Client: What is the target, and where does the binder sit?

Consultant: It is a YhcH/YjgK/YiaL family protein from Clostridium. A 63-residue helical minibinder lies across several of its strands, between a loop and a short helix.

Client: Here are the sequences.

Target: MIFGNIKSNENISSYPKAIQKAIQYLKENDLVNAVPGRYELDGDNMILQILDVETTERCNLRPEVHETYIDVQFLAKGKELIGCYPDMGDNEVDENLLETRDLIFYKNNENARETHLEMEEGSYAVFYPHDVHIPAIMKDESMVIRKIVIKVKVSTL

Starting binder: NRLERIRRMIRRIYARAMNRLYEMMYENDDGDGDLSAEEIQEMAEIVYRIYKRFERILDELEQ

Structure prediction before any mutation:
């Protein structure tokens, strides 16, 4: 997992090249006013999702993982928390959607020590297949946020 | 204030509509769905443009 901000004085040269490309795209493009939807940045190797979503209480959200793609999640406008914890192999599957959505929802894991990333505008987080994450948790109140997800195919690392 | 509450409500309705369109994209993947991914993207653009027009109207009313 990586947690950063596109406005920081970070040096990303040690990150995988495909992850550097995704972060550079976020730095170079103003996506706050872009049309929501799904766009192919490099065929199915790198997919851009632009979303306006409502944050909600943690109890309404399920932990998730992906197998084929890495998530580069970016907050363009608003406030959210993203829960995360490493997959220790002890999660109970709630819904397996790998074939259709590259997605597994887990049930809540009482043994997991969940960390909440405090996302602000310009924040990004990189979730690998072993990084369980719970996006769109409200901080103080529910709101609509502008969220960007760049899906990076694991095979291109 | 009242305009802020109206703006928040309109924004929520918009976000829920957009989420429904996003979910429909996956439901239609097997070819039995009502709309293609391209049609769903077109609907999302239309809904977004309508929403941005509402935002402009509310901005004008605050003048």
């Amino acid at each position: 997992m990586i947690f950063g901000n596109i406005k920081s004085n970070e040096n990303i040269s040690s990150y995988p090249k495909a992850i550097q490309k995704a972060i550079q795209y976020l730095k170079e493009n103003d996506l706050v006013n872009a049309v929501p939807g799904r766009y192919e940045l490099d065929g199915d190797n790198m997919i851009l999702q632009i979303l306006d979503v409502e944050t909600t209480e943690r109890c309404n959200l399920r932990p998730e993982v992906h197998e084929t793609y890495i998530d580069v999640q970016f907050l363009a406008k608003g406030k959210e928390l993203i829960g995360c914890y490493p997959d220790m192999g002890d999660n109970e599957v709630d819904e397996n959607l790998l074939e259709t959505r590259d997605l597994i929802f887990y049930k809540n894991n009482e043994n997991a020590r969940e960390t909440h990333l405090e996302m602000e505008e310009g924040s990004y987080a990189v979730f690998y297949p072993h990084d369980v994450h719970i996006p769109a948790i409200m901080k103080d109140e529910s709101m609509v946020i502008r969220k960007i997800v760049i899906k990076v195919k694991v095979s291109t690392l | 204030n009242r305009l802020e509450r109206i703006r928040r409500m309109i924004r929520r309705i918009y976000a829920r509509a957009m989420n429904r369109l996003y979910e429909m994209m996956y439901e239609n993947d097997d070819g039995d769905g009502d709309l293609s991914a391209e049609e769903i993207q077109e609907m999302a653009e239309i809904v977004y443009r309508i929403y941005k027009r509402f935002e402009r109207i509310l901005d004008e009313l605050e003048q």

Consultant: Nothing here is measured: structures are predicted, and each effect is judged from the modelled interface. Binder helix 1 runs past target Leu51, Asp52, Glu54 and Val144, while helix 2 covers the target stretch from Asn33 to Arg38. Each candidate edits the parent, the best binder so far.

Client: What do Ala15Gln and Ala44Glu do?

Consultant: They are expected to reduce affinity sharply. In helix 1, Ala15 packs against target Val144, whereas glutamine hydrogen-bonds to the backbone of target Asp52 and Glu54. Binder Arg12 and Arg16 lose their salt bridges to Glu54, perhaps through crowding. Glu44, in helix 2, only grazes the target's nonpolar loop. Either edit could be responsible.

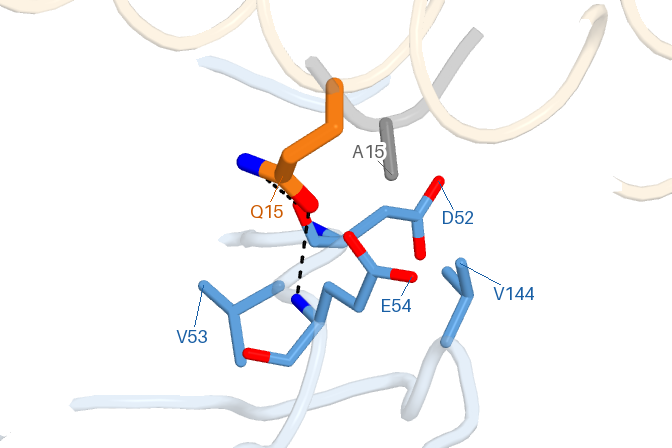
Ala15Gln near target Asp52, Val53, Glu54 and Val144, with the old side chain gray, the new one orange and target residues blue. In every panel, a dashed line is a polar contact in that particular model; a bond that most other predictions lack is treated as absent in the text.

Client: And Gln41Thr with Tyr48Trp, in helix 2?

Consultant: This candidate is expected to reduce affinity. Gln41 hydrogen-bonds to the backbone of target Pro36 and Arg38, which the shorter threonine apparently cannot reach. Trp48 still covers the loop and meets target Arg146, but lacks tyrosine's backbone bond to target Asn33.

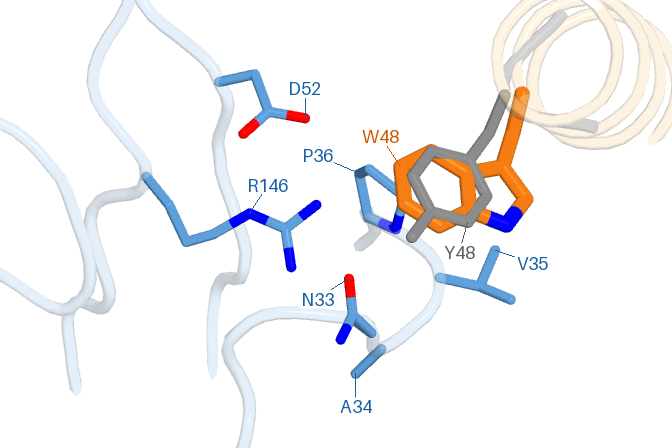
Tyr48Trp beside target Asn33 to Pro36 and Arg146.

Client: What about Ala37Pro and Arg49Ala?

Consultant: Predicted affinity holds level, so the parent stays. Neither helix 2 position keeps contact with the target, before or after.

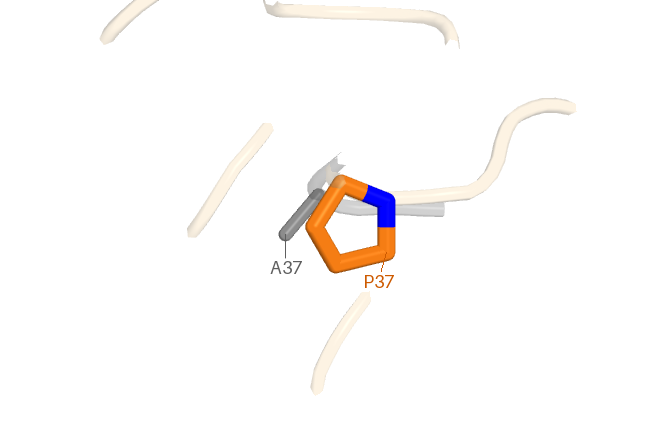
Ala37Pro, with no target residue close enough to draw.

Client: Suppose Tyr48Trp is paired with Arg11Ile?

Consultant: Affinity is expected to stay about the same. Ile11, in helix 1, settles against target Val144, which arginine only brushes, and Trp48 covers target Ala34 to Pro36. That points to Gln41Thr for the earlier loss, unless isoleucine is compensating here.

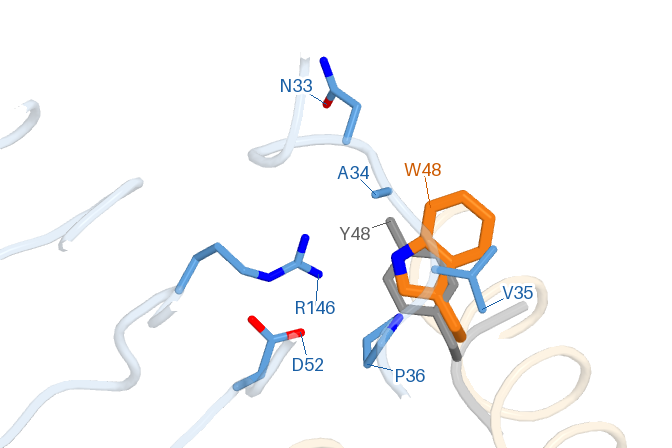
Tyr48Trp with target Asn33 to Pro36, Asp52 and Arg146.

Client: How do Arg11Lys and Arg12Lys fare?

Consultant: Together they are expected to reduce affinity. Lys11 rests on target Val144, and Lys12 keeps the salt bridge to target Glu54 but lacks arginine's backbone bond to target Ser142. These modest changes do not clearly explain the drop.

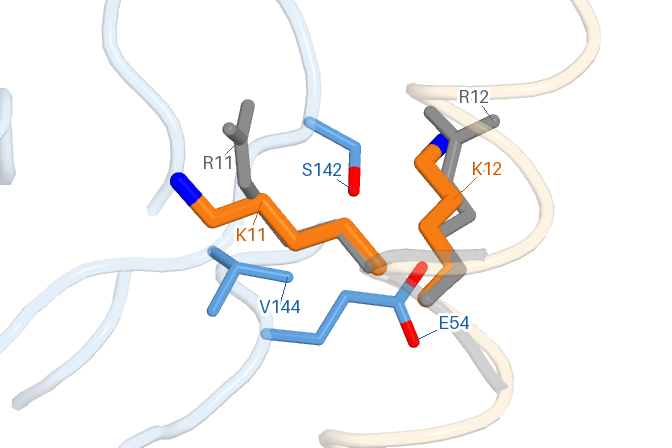
Arg11Lys and Arg12Lys near target Glu54, Ser142 and Val144.

Client: What of Tyr14Phe with Arg16Met?

Consultant: The pair is expected to reduce affinity greatly. Without the hydroxyl, position 14 loses its hydrogen bond and packing with target Asp52, and uncharged Met16 gives up the salt bridge to target Glu54. Helix 1 thus releases two acidic partners at once, and their shares cannot be separated.

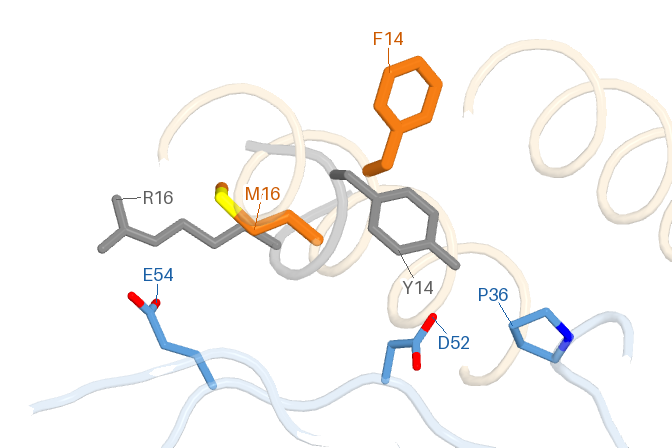
Tyr14Phe and Arg16Met near target Pro36, Asp52 and Glu54.

Client: And Tyr22Phe with Ala44Ile?

Consultant: These are expected to enhance affinity, and the candidate becomes the parent. Phe22, in helix 1, keeps target Leu51 and adds target Gln49, which now also hydrogen-bonds to binder Tyr26. Ile44 packs against target Pro36 and Gly37, where alanine hardly reaches. Better nonpolar packing is a plausible reason, though neither edit is tested alone.

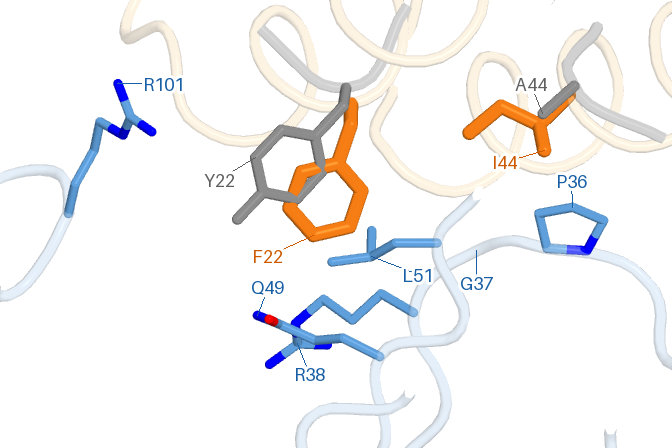
Tyr22Phe and Ala44Ile with target Pro36, Gly37, Arg38, Gln49, Leu51 and Arg101.

Client: What follows from Phe22Met and Glu27Asp?

Consultant: Little change in affinity is expected, so Phe22 stays. Methionine holds target Leu51 and trades target Gln49 for Gly37, suggesting a ring is optional. Binder position 27 makes no lasting contact either way.

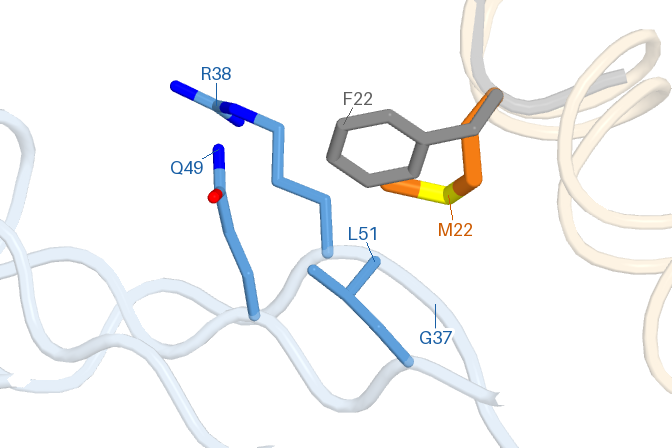
Phe22Met among target Gly37, Arg38, Gln49 and Leu51.

Client: How about Ile44Leu and Tyr48Met?

Consultant: They are expected to reduce affinity substantially. Leu44 keeps target Pro36 but loses Gly37. Met48 retains target Val35 and Pro36, without tyrosine's packing on Ala34 or backbone bond to Asn33. Both seem to loosen the hold on the loop.

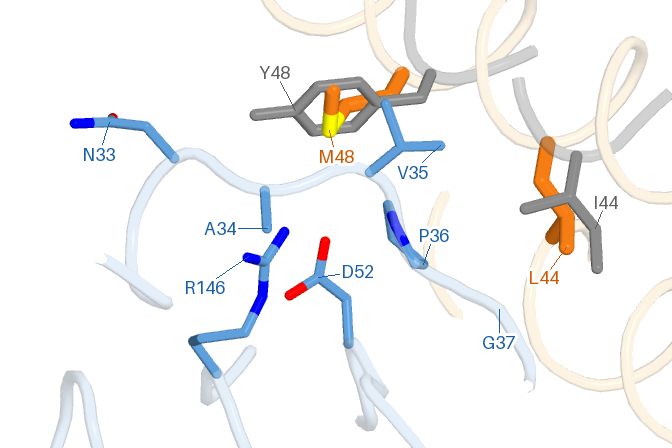
Ile44Leu and Tyr48Met along target Asn33 to Gly37.

Client: And Arg11Gln with Tyr48Glu?

Consultant: This candidate is expected to reduce affinity sharply. Glu48 forms a salt bridge with target Arg146 but keeps only Pro36 of the loop, and Gln11 largely slips off target Val144. A charge pair is probably a poor exchange for broad ring packing.

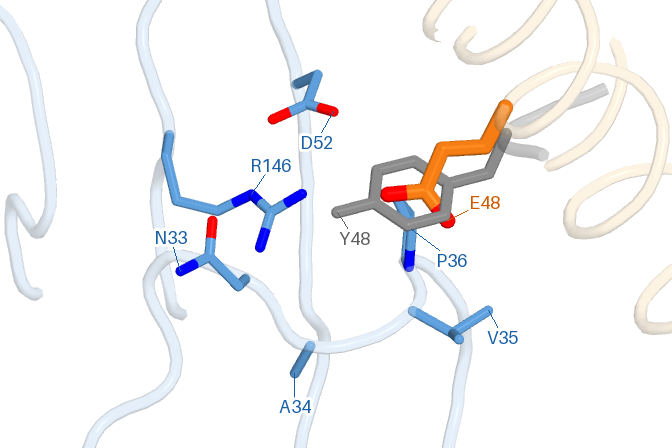
Tyr48Glu near target Asn33 to Pro36 and Arg146.

Client: What do Tyr14Leu and Glu45Lys give?

Consultant: Expected affinity is essentially unchanged. Leu14 loses target Asp52, but binder Ala15 and Asn19 pick up contacts with it, perhaps compensating, so Tyr14 looks replaceable. In helix 2, Lys45 rests on target Val35 as glutamate does, despite the reversed charge.

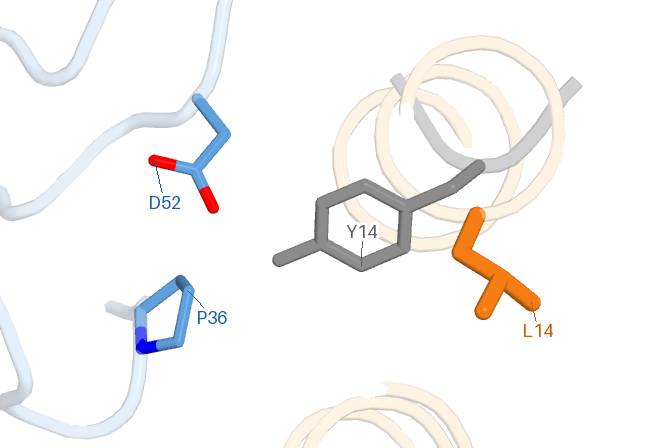
Tyr14Leu near target Pro36 and Asp52.

Client: Take Arg12Lys with Met18Gln.

Consultant: Affinity is predicted to remain similar. Lys12 touches target Glu54 without the salt bridge, and polar Gln18, in helix 1, mostly lets go of target Pro36. Neither lost contact appears essential in this parent.

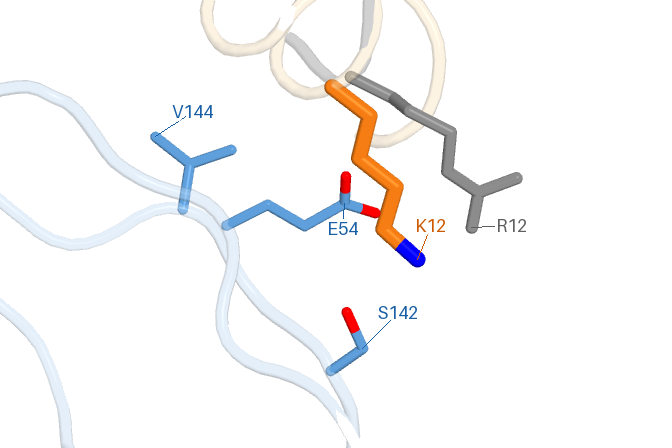
Arg12Lys near target Glu54, Ser142 and Val144.

Client: And Met18Leu with Met25Glu?

Consultant: These are expected to leave affinity about level. Leu18 keeps target Pro36 and adds Asp52, while Glu25 only skims target Arg38, which methionine lies against. Binder Glu23 gains a salt bridge to target Arg101, but binder Tyr26 and Gln41 each lose a hydrogen bond. The changes may cancel.

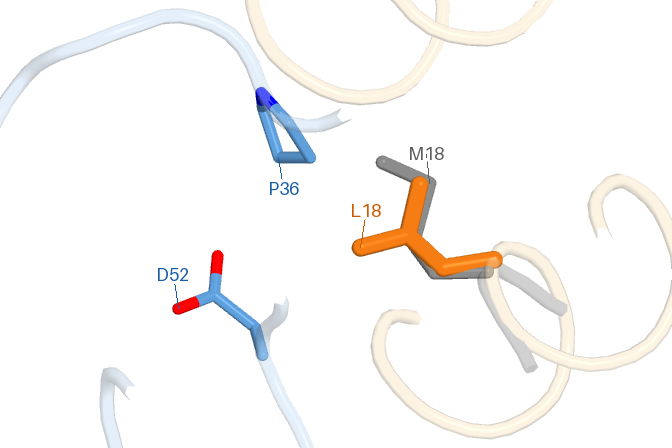
Met18Leu beside target Pro36 and Asp52.

Client: What about Glu45Pro and Tyr48Leu?

Consultant: They are expected to reduce affinity greatly. Leu48 keeps only target Val35, and binder Gln41 loses hydrogen bonds to target Pro36 and Tyr39. Pro45 still touches Val35, but proline lacks a backbone NH and may distort helix 2.

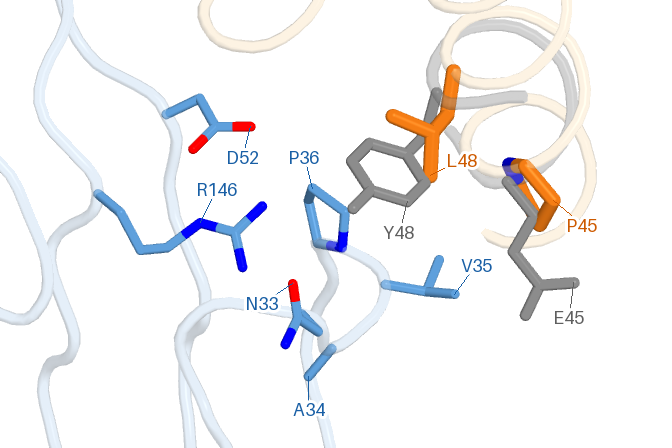
Glu45Pro and Tyr48Leu near target Asn33 to Pro36.

Client: How do Asp30Asn and Asp32Arg compare with the parent?

Consultant: They are expected to enhance affinity, making this the new parent. At the end of helix 1, Asp30 has no stable contact, whereas Asn30 packs against target Thr100 and hydrogen-bonds to its backbone. Arg32, in the binder's loop, stays clear of the target. Binder Asp29 gains a salt bridge to target Arg38, though binder Arg16 loses target Glu54 and Ala15 leaves target Val144. Shedding negative charge near target Glu99 may help.

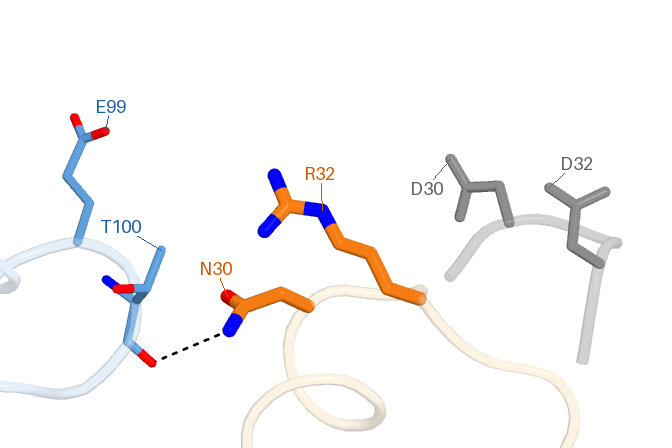
Asp30Asn and Asp32Arg near target Glu99 and Thr100, with the old binder laid onto the new pose.

Client: And Met25His with Asn30Ser?

Consultant: No real shift in affinity is expected, and the parent stays. His25 lies against target Arg38 as methionine does. Ser30 loses target Thr100, so that contact may matter less than removing the aspartates, although new packing by binder Arg12 and Phe22 could compensate.

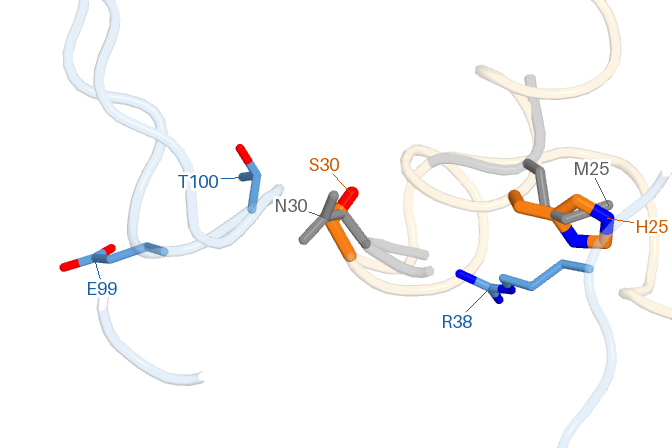
Met25His and Asn30Ser near target Arg38, Glu99 and Thr100.

Client: Which design is best overall?

Consultant: The one carrying Tyr22Phe, Ala44Ile, Asp30Asn and Asp32Arg. It is expected to bind more tightly than the start, and its interface is confidently predicted.

Final binder: NRLERIRRMIRRIYARAMNRLFEMMYENDNGRGDLSAEEIQEMIEIVYRIYKRFERILDELEQ

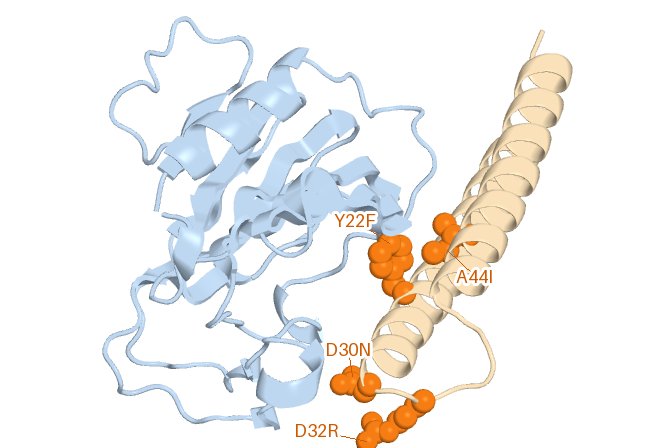
The final complex, target pale blue and binder pale orange, with side chains that differ from the start as orange spheres.

Client: So what does this target want?

Consultant: The predictions favor close coverage of target Asn33 to Gly37: a large aromatic at binder position 48, isoleucine at 44, and glutamine at 41 to reach the target backbone. In helix 1 they favor a hydrophobic residue at 22 against target Leu51, probably a small one at 15, and a less acidic end around 30 and 32. Binder Arg12 and Tyr14 engage target Glu54 and Asp52, Tyr26 meets target Gln49 and Arg101, and Asp29 pairs with target Arg38. Binder positions 12, 14, 18 and 25 each tolerate some substitution.

The predictions disfavor nonaromatic residues at binder position 48, shortening Gln41, proline at 45, and giving up the Tyr14 and Arg16 contacts together. Since edits come in pairs, each single-position preference remains an inference.